User: The target is the DUF4062 domain-containing protein from Paenibacillaceae.

Target sequence: MRKKLQVFICSTYIDLIEERHAAVEAILRAGHIPTGTELFFNEVSLEFSKRWIDESDVFILLLGGLYGNMLPDDSKSYTQWKFEYAGEVGKPRFAFVVTDEALRRKPYDFVTIESYQRLQEFKQSVMETIPTYYADDERHIKLIIRDQMPAYQRREDLHGWFSGKEVPDVQKLLEENARLKAELEKLQRGNN

Starting binder: MSEFGRELDEVLKRHFPDYPRFRRLAIGQVQVLAVQLPTFDEEFRDFVRDQVLELLSDFGPPDATDEQVREAVDELFEIQDRVLEEMLNQ

Folding the sequences together gives this model.
Amino acid sequence: MRKKLQVFICSTYIDLIEERHAAVEAILRAGHIPTGTELFFNEVSLEFSKRWIDESDVFILLLGGLYGNMLPDDSKSYTQWKFEYAGEVGKPRFAFVVTDEALRRKPYDFVTIESYQRLQEFKQSVMETIPTYYADDERHIKLIIRDQMPAYQRREDLHGWFSGKEVPDVQKLLEENARLKAELEKLQRGNN
Amino acid sequence: MSEFGRELDEVLKRHFPDYPRFRRLAIGQVQVLAVQLPTFDEEFRDFVRDQVLELLSDFGPPDATDEQVREAVDELFEIQDRVLEEMLNQ
């Protein structure tokens, strides 16, 4: 029985388009499910991100030249908040740090003085906390994801997704559980 | 949930009303990939969509046929195409 893992990709967007493409491709070719926060006009919210991180099995962080948009209270970026939340809820995490050389090859200068200190402090915190890999180009991202995913797939504490055709009773139970959770949330909101 | 996400869920509720977990997976896949599709070449876009369809067929409701899942997913891709076209024409 072969499970597929839901893999949340966390990154800033404009500075990491190629790196996100590489991660998406590598996860798909490894037989897994890429997910993540996208820049839709009205889609980015903490509540939406929490649901997707909660449902993920593995969390991948891509760090480049941008610290990211700040929370309303200016304490940290949305990117850093998602990273810390994934740790809080016990998700296995690993990261890519795009090298300075790779950043210099991009068509725009993404590093700004105003965000530089926060970004460097965040990068240092990530490298001290979780497995972190330097990425000089998109090929390195693809190789590392390919090499790492089998170990995560073998972890028994990561539930993932199983084929509904192979385990129909489990699929039905998971759907009923999701239905009951949604109904409980409605009742809790209605009682408040 | 966005208007895009709500429109996807209305399609999925018609096809799979009793499978909210599957519907969230399907919505997520269509939404996550939508903003990236304009930057994909045609071959990679087709690869990504084929993989999404295969994934959703594999994890679809146990009482749904592959054809029923394909029909629903094709409707989702039609919505995605419309949203992408609107984005590109801005």
């Amino acid at each position: 029985m072969r499970k597929k893992l839901q893999v949340f990709i966390c990154s800033t967007y404009i500075d990491l388009i190629e790196e996100r493409h590489a991660a998406v491709e590598a996860i798909l070719r490894a037989g897994h499910i890429p997910t993540g926060t996208e820049l839709f006009f009205n889609e980015v919210s903490l509540e939406f991100s929490k649901r997707w991180i909660d449902e993920s099995d593995v969390f991948i962080l891509l760090l480049g030249g941008l610290y990211g948009n700040m929370l309303p209270d200016d304490s940290k970026s949305y990117t850093q908040w998602k990273f810390e939340y994934a740790g809080e809820v016990g998700k296995p995490r690993f990261a890519f740090v795009v090298t300075d050389e790779a950043l210099r090859r991009k068509p725009y200068d993404f590093v700004t003085i105003e965000s530089y200190q926060r970004l460097q402090e965040f990068k240092q915190s990530v490298m001290e906390t979780i497995p972190t890999y330097y990425a000089d180009d998109e090929r390195h991202i693809k190789l590392i994801i390919r090499d790492q995913m089998p170990a995560y797939q073998r972890r028994e504490d990561l539930h993932g997704w199983f084929s509904g055709k192979e385990v129909p009773d489990v699929q039905k139970l998971l759907e009923e559980n999701a239905r009951l959770k949604a109904e409980l949330e409605k009742l809790q909101r209605g009682n408040n | 949930m966005s208007e895009f996400g709500r429109e996807l869920d209305e399609v999925l509720k018609r096809h799979f009303p009793d499978y909210p977990r599957f519907r969230r997976l399907a919505i997520g896949q269509v939404q996550v990939l939508a903003v990236q599709l304009p930057t994909f070449d045609e071959e990679f876009r087709d690869f990504v969509r084929d993989q999404v369809l295969e994934l959703l067929s594999d994890f679809g409701p146990p009482d749904a046929t592959d054809e029923q899942v394909r029909e629903a997913v094709d409707e989702l891709f039609e919505i995605q195409d419309r949203v992408l076209e609107e984005m590109l024409n801005q």

Every structure and binding outcome discussed here is a computed prediction, not a measurement.

What does the binder mutation Phe47→Pro do in the first trial?

Reply: Phe47, in the binder's third helix, rests against target Arg29. The variant is predicted to bind worse, so the starting binder remains the working design. Pro47 has no lasting target contact, and binder Val32 and Val35 lose contacts too. Proline removes the aromatic ring and cannot donate a backbone hydrogen bond, so it probably disturbs both packing and helix.

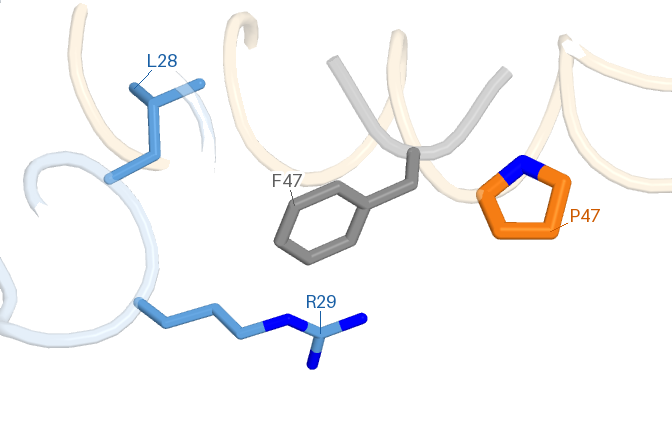
Phe47→Pro near target Leu28 and Arg29, with the old side chain gray, the new one orange and target residues blue. Throughout, dashed lines are the polar contacts of just the one model drawn; the description keeps to bonds found in a majority of the models.

User: What about Glu10→Asp?

Reply: Glu10, in the binder's first helix, has no steady partner on the target. The mutation is predicted to be harmless, but brings no gain and is not kept. Asp10 has no partner either, which may be why a shorter acid makes little difference.

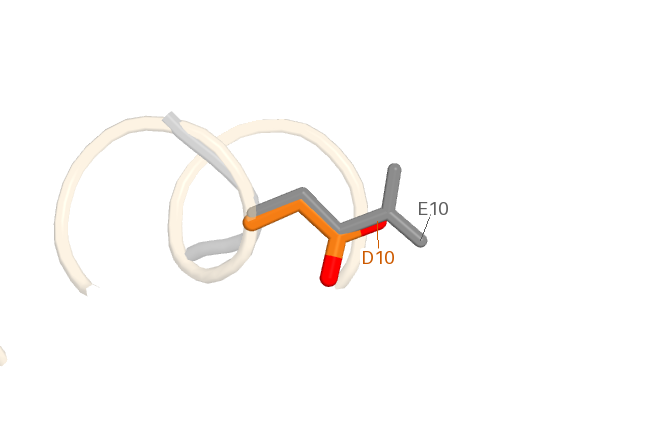
Glu10→Asp, with no target residue close enough to draw.

User: And Phe22→Asn, Leu25→Phe and Val48→Trp together?

Reply: In the binder's second helix, Phe22 hydrogen-bonds through its backbone to target Glu175, and Leu25 lies against target Ile33 and Trp161. Val48, in the third, meets target Leu28. The combination is inferior by the score and is dropped. No reliable bound arrangement emerges, so the new contacts are unknown. The larger aromatics might crowd the interface, but no single mutation can be blamed.

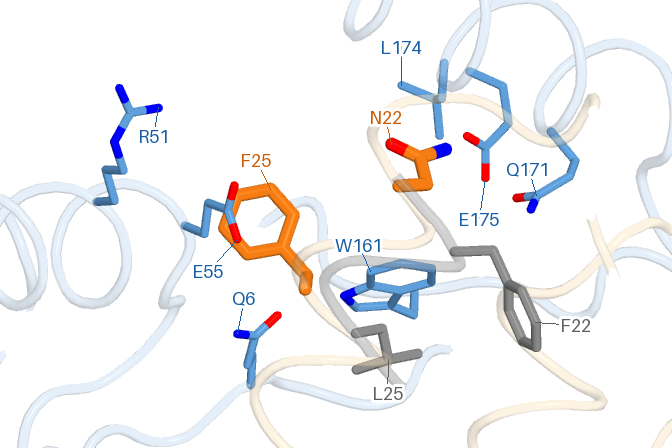
Leu25→Phe and Phe22→Asn, overlaid on the earlier design's pose, near target Gln6, Trp161 and Glu175.

User: How do Tyr19→Leu, Arg24→His and Asp58→Asn fare?

Reply: Tyr19, in a binder loop, touches target Glu175. Arg24, in the second helix, forms a salt bridge with target Glu55, and the backbone of Asp58, in the third, bonds to target Ser163 and Gly164. Predicted binding is about unchanged, and the working design stays. Leu19 loses its contact, His24 hydrogen-bonds to Glu55 and meets target Arg51 and Trp52, and Asn58 keeps the Gly164 bond. Gains and losses may cancel.

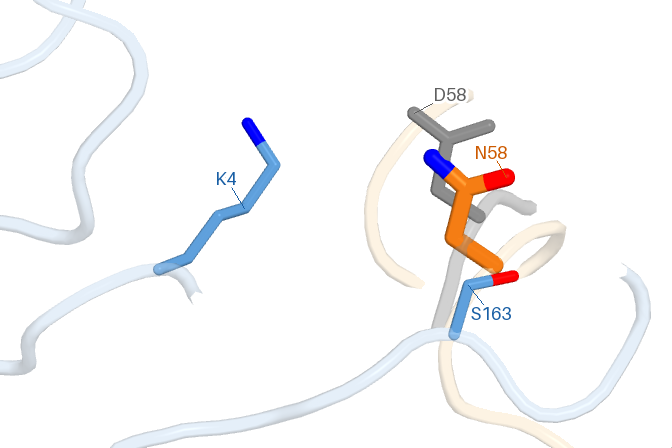
Asp58→Asn beside target Lys4 and Ser163.

User: What happens with Ser2→Asn?

Reply: Ser2, in the binder's opening loop, touches target Glu43 and bonds to it through the backbone. The mutation is neutral by the score and is not adopted. Asn2 only grazes target Phe41 and Glu43, suggesting that the original contact contributes little.

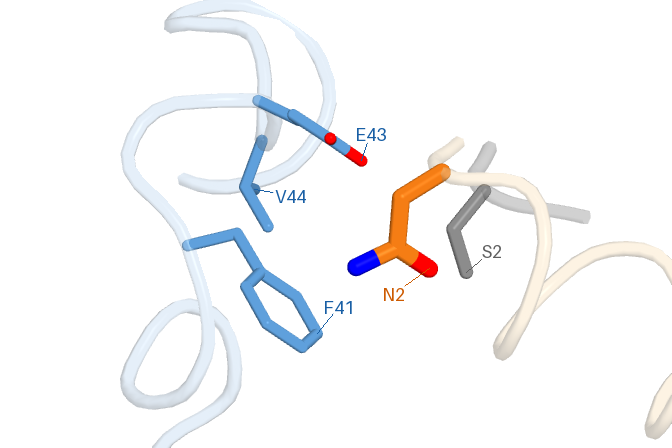
Ser2→Asn near target Phe41, Glu43 and Val44.

User: And Tyr19→Thr?

Reply: This removes the binder ring lying against target Glu175. The variant is predicted to bind about as well, and Tyr19 stays. Threonine, like leucine earlier, makes no persistent target contact, so the ring appears dispensable in this design.

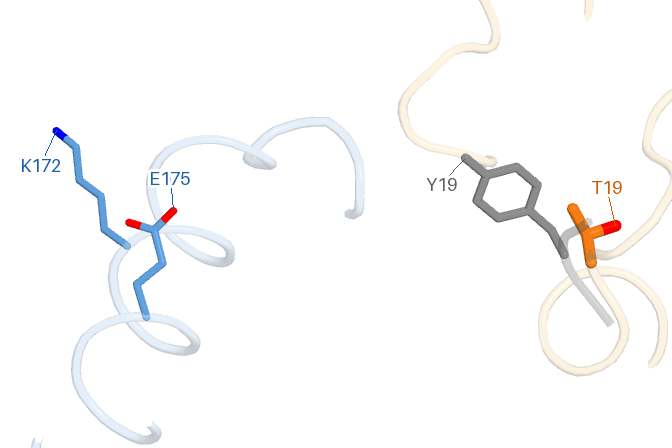
Tyr19→Thr near target Lys172 and Glu175.

User: What does Phe59→Leu do?

Reply: Phe59, in the binder's third helix, sits among target Lys4, Trp161, Phe162 and Ser163, with a backbone hydrogen bond to target Gln171. The variant is predicted to bind far better and becomes the working design. Leu59 keeps Lys4, Trp161 and Phe162 and adds target Ile33, while binder Phe47 picks up target Glu25. In this setting, a branched hydrophobic side chain may fit the largely nonpolar patch more snugly than a flat ring.

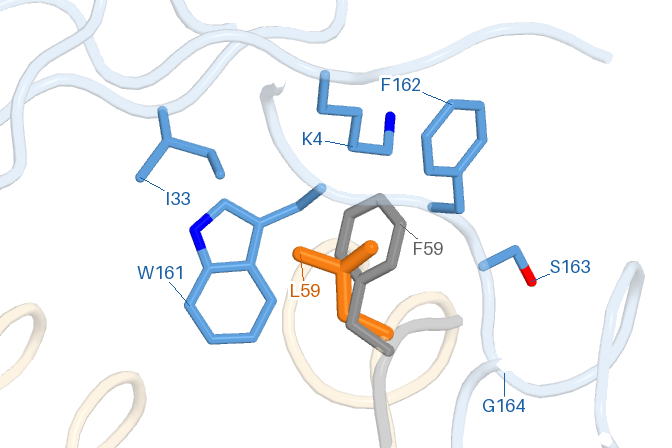
Phe59→Leu among target Lys4, Ile33, Trp161 and Phe162.

User: What about Leu59→Tyr at the same position?

Reply: Binder Leu59 contacts target Lys4, Ile33, Trp161 and Phe162. Tyrosine is predicted to destabilize the complex, so leucine stays. Tyr59 reaches target Met1 and Ser163 and bonds to the backbone of target Arg2, but leaves Ile33. The new contacts apparently do not repay the lost hydrophobic packing.

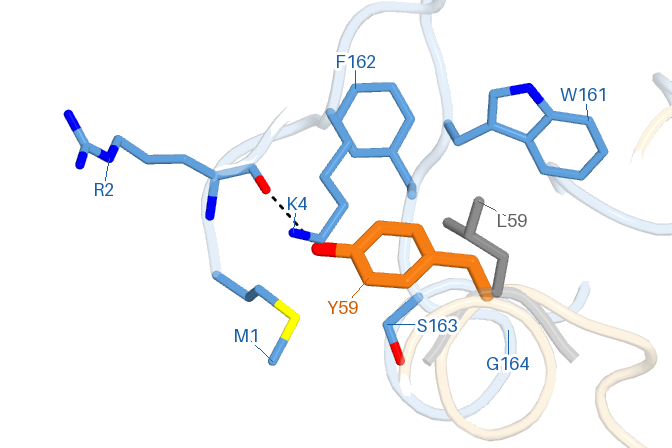
Leu59→Tyr with target Met1, Arg2, Lys4, Trp161 and Phe162.

User: Suppose Leu59→Tyr comes with Asp46→Glu and Gln51→Lys?

Reply: All lie in the binder's third helix. Leu59 occupies the patch just described, Asp46 has no regular partner, and Gln51 touches target Leu28. This set is far inferior by the score and is discarded. Glu46 remains unengaged, Lys51 keeps Leu28, and Tyr59 again misses target Ile33. Binder Thr39 also loses its hydrogen bond to target His21. Since the drop exceeds that for tyrosine alone, the added mutations probably contribute, though their shares are unknown.

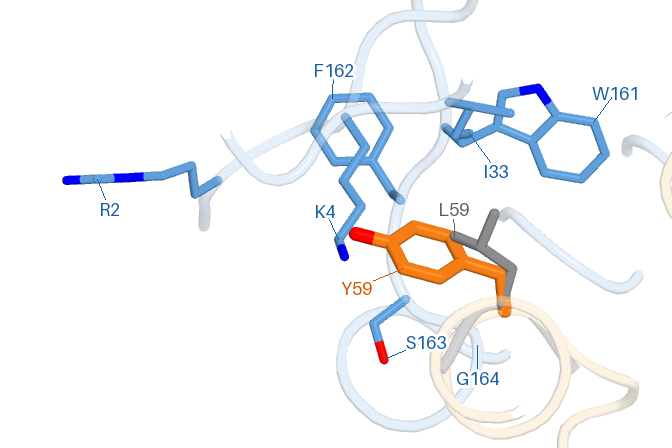
Leu59→Tyr near target Lys4, Ile33, Trp161 and Ser163.

User: And Leu59→Tyr with Phe22→Met and Gln80→Met?

Reply: Binder Leu59 again starts against target Ile33 and its neighbors. The backbone of Phe22 bonds to target Glu175, and Gln80, in the fourth helix, has no stable target contact. The combination is predicted to bind far better and becomes the working design.

Met22 keeps the backbone bond, and Met80 stays unengaged. This time Tyr59 reaches target Ile33 alongside Trp161, Phe162 and Ser163, and its backbone bonds to target Gln171. Binder Arg24 and Ile27 also engage target Trp52. Tyrosine alone is unfavorable, so one or both methionines may help the binder settle into a position that accommodates the ring.

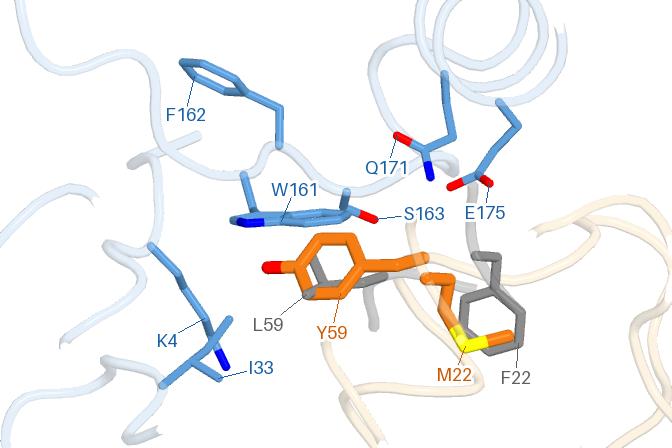
Leu59→Tyr and Phe22→Met with target Ile33, Trp161, Phe162, Gln171 and Glu175.

User: What follows from Met1→Arg, Met22→Leu and Arg24→Ile?

Reply: Met1, at the binder's tip, lies on target Phe48 and Trp52, and Met22 bonds to target Glu175. Arg24 touches target Arg51, bonds through its backbone to Trp52 and pairs with target Glu55. Together the mutations are predicted to be very harmful, and none is kept. The binder shifts: Arg1 only brushes target Phe41 and Asn42, Leu22 hardly reaches target Trp161, and Ile24 rests on Trp52. Losing both the Met1 packing and the salt bridge plausibly costs binding, but this trial cannot separate the effects.

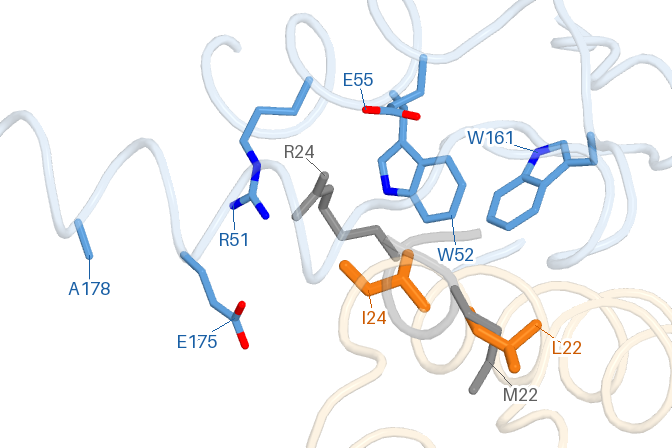
Arg24→Ile and Met22→Leu near target Trp52, Glu55, Trp161 and Glu175.

User: What if Met22→Phe alone restores the original residue?

Reply: Binder Met22 holds target Glu175 through its backbone. The reversal is predicted to destabilize the complex greatly, so methionine stays. Phe22 loses that bond and merely skims target Trp161, while binder Pro20 and Arg21 lose contacts with target Ala178, Gln171 and Glu175. This isolates Met22 as important in the working design. Phenylalanine makes the same backbone bond in the starting binder, so methionine's advantage probably lies in a flexible fit to the present arrangement.

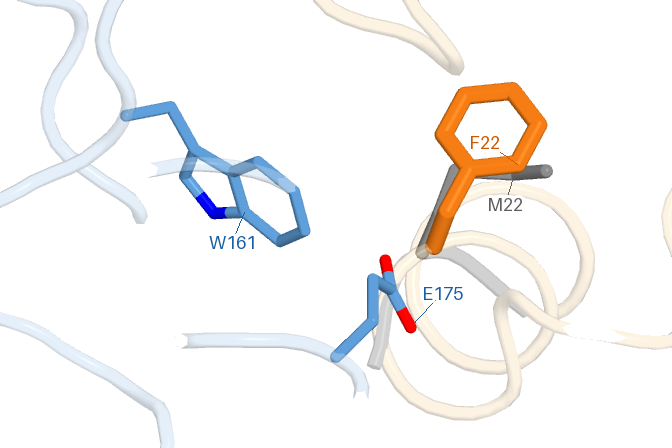
Met22→Phe beside target Trp161 and Glu175.

User: How about Glu3→Asp, Tyr19→Glu and Gly28→Ser?

Reply: Glu3, in the binder's first helix, lightly touches target Glu43, and Tyr19 meets target Glu175. Gly28, in the second helix, shares a backbone-to-backbone hydrogen bond with target Gly36. The variant is predicted to bind worse and is set aside. The binder moves, Asp3 and Glu19 have no steady partners, and Ser28 trades the Gly36 bond for one to target Glu38 and contact with target Trp52. Glycine may permit a closer approach, and Glu19 may be repelled by Glu175, but neither is tested alone.

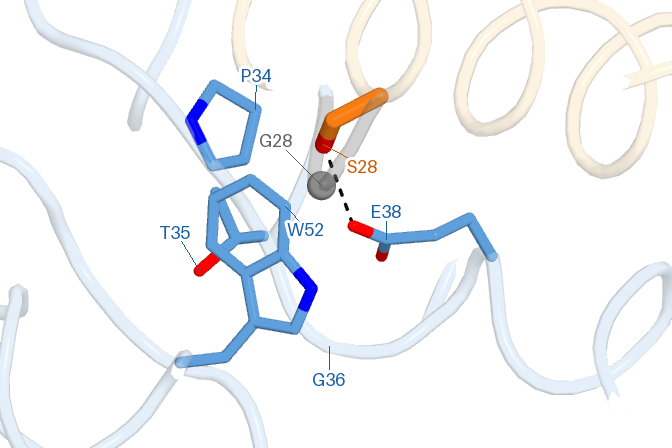
Gly28→Ser near target Gly36, Glu38 and Trp52.

User: What does Val32→Asp do?

Reply: Val32, in the binder's second helix, nestles against target strand residues Ile9, Pro34 and Thr35. Aspartate is far inferior by the score, and valine is retained. Asp32 instead touches target Val24 and hydrogen-bonds to target Thr37, while binder Met1, Tyr19 and Pro20 lose contacts. Stripping water from a charge in such nonpolar surroundings probably costs more than the hydrogen bond returns.

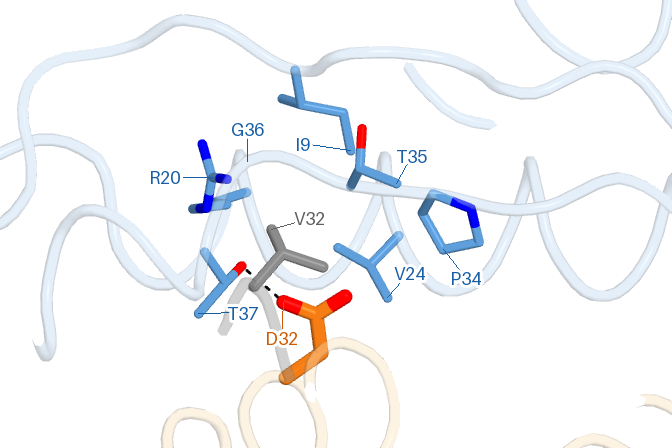
Val32→Asp among target Ile9, Val24, Pro34, Thr35 and Thr37.

User: And Met1→Arg by itself?

Reply: Binder Met1 covers the rings of target Phe48 and Trp52. The mutant is predicted to bind far worse and is not carried forward. Arg1 moves to target Phe40 and Phe41, and binder Tyr19 and Pro20 let go of target Glu175, Ala178 and Arg179. Uncharged methionine seems better suited to the aromatic patch. This mutation could account for the earlier loss with Leu22 and Ile24, though that does not show those two to be harmless.

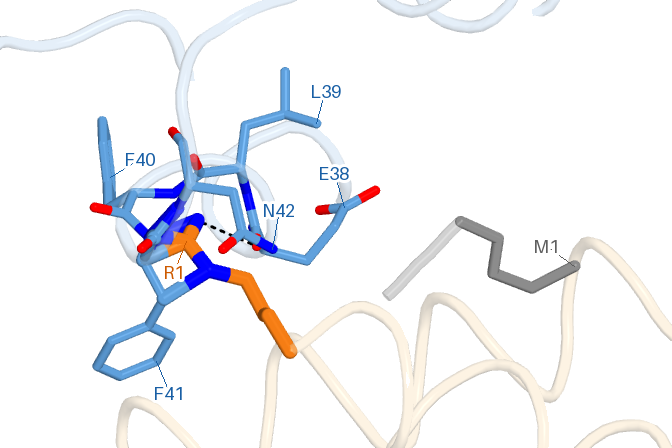
Met1→Arg, with the old binder overlaid on the new pose, near target Phe40 and Phe41.

User: What about Gln29→Val, Phe44→Arg and Phe47→Tyr?

Reply: Gln29, in the binder's second helix, has only glancing contact with target Leu28, Ile33, Pro34 and Thr35. In the third helix, Phe44 lies on target His21 and Glu25, and Phe47 on target Leu28 and Arg29. The set is predicted to be harmful, leaving the working design unchanged. Val29 remains peripheral, Arg44 forms a salt bridge with Glu25 but leaves His21, and Tyr47 keeps only Leu28. Binder Gln36 also loses hydrogen bonds to target Ile17 and Arg20. The new charge pair apparently cannot offset the combined losses.

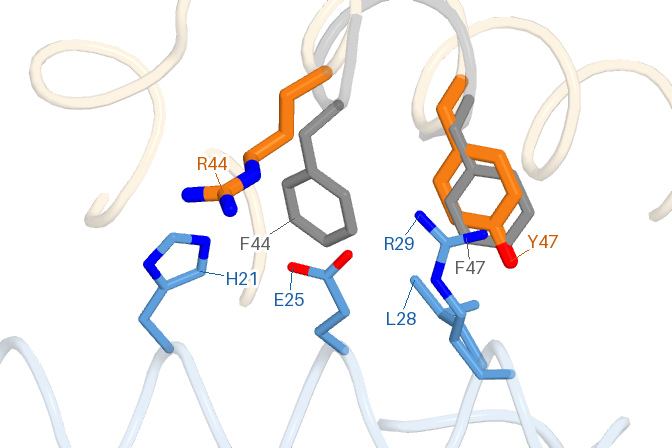
Phe44→Arg and Phe47→Tyr facing target His21, Glu25, Leu28 and Arg29.

User: How does Phe44→Val fare?

Reply: Binder Phe44 spans target His21 and Glu25, a helical turn apart. Valine is predicted to destabilize the complex greatly and is not kept. Val44 reaches only Glu25, and binder Ile27 and Gly28 lose their respective contacts with target Trp52 and Gly36. Both valine and arginine give up His21, suggesting that the broad ring helps seat the binder on this helix.

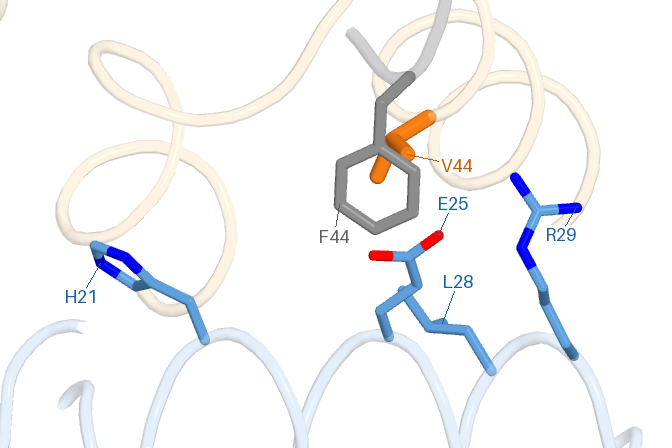
Phe44→Val facing target His21, Glu25, Leu28 and Arg29.

User: Which design is best overall, and what does this target want from a binder?

Reply: The best carries Phe22→Met, Phe59→Tyr and Gln80→Met. It is predicted to bind far better than the start, with a confidently modelled interface.

Final binder: MSEFGRELDEVLKRHFPDYPRMRRLAIGQVQVLAVQLPTFDEEFRDFVRDQVLELLSDYGPPDATDEQVREAVDELFEIMDRVLEEMLNQ

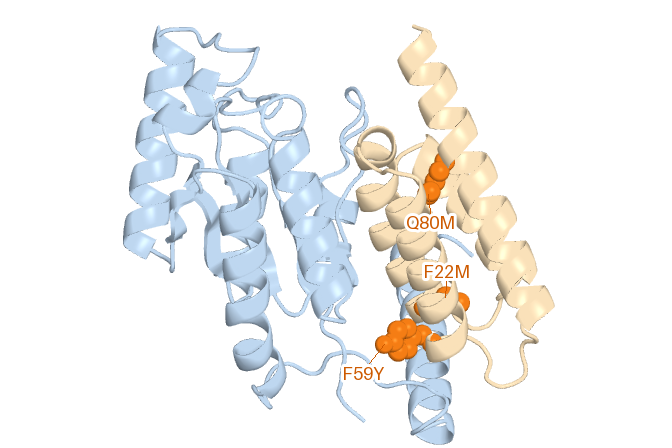
The whole final complex, with the target pale blue, the binder pale orange and side chains that differ from the start as orange spheres.

The predictions favor hydrophobic side chains of suitable shape at several separate sites. Single mutations support binder Met1 on target Phe48 and Trp52, binder Val32 on target Ile9, Pro34 and Thr35, and the ring of binder Phe44 on target His21 and Glu25. They also support flexible methionine at binder position 22, beside target Glu175. Binder position 59 does best when it reaches target Ile33 as well as Trp161 and Phe162, as leucine does in the starting background and tyrosine does alongside Met22 and Met80.

With less certainty, the predictions favor keeping binder Arg24 near target Glu55, although a variant with histidine holds level, and tiny binder Gly28 against target Gly36. Binder positions 2, 10 and 19 tolerate the single mutations tried in the starting design, without gain.

They disfavor arginine at binder position 1, an acid at 32, a small side chain at 44, proline in the helix at 47 and a return to phenylalanine at 22. Across these models, a new hydrogen bond or salt bridge is a poor trade when it displaces well-fitted nonpolar packing.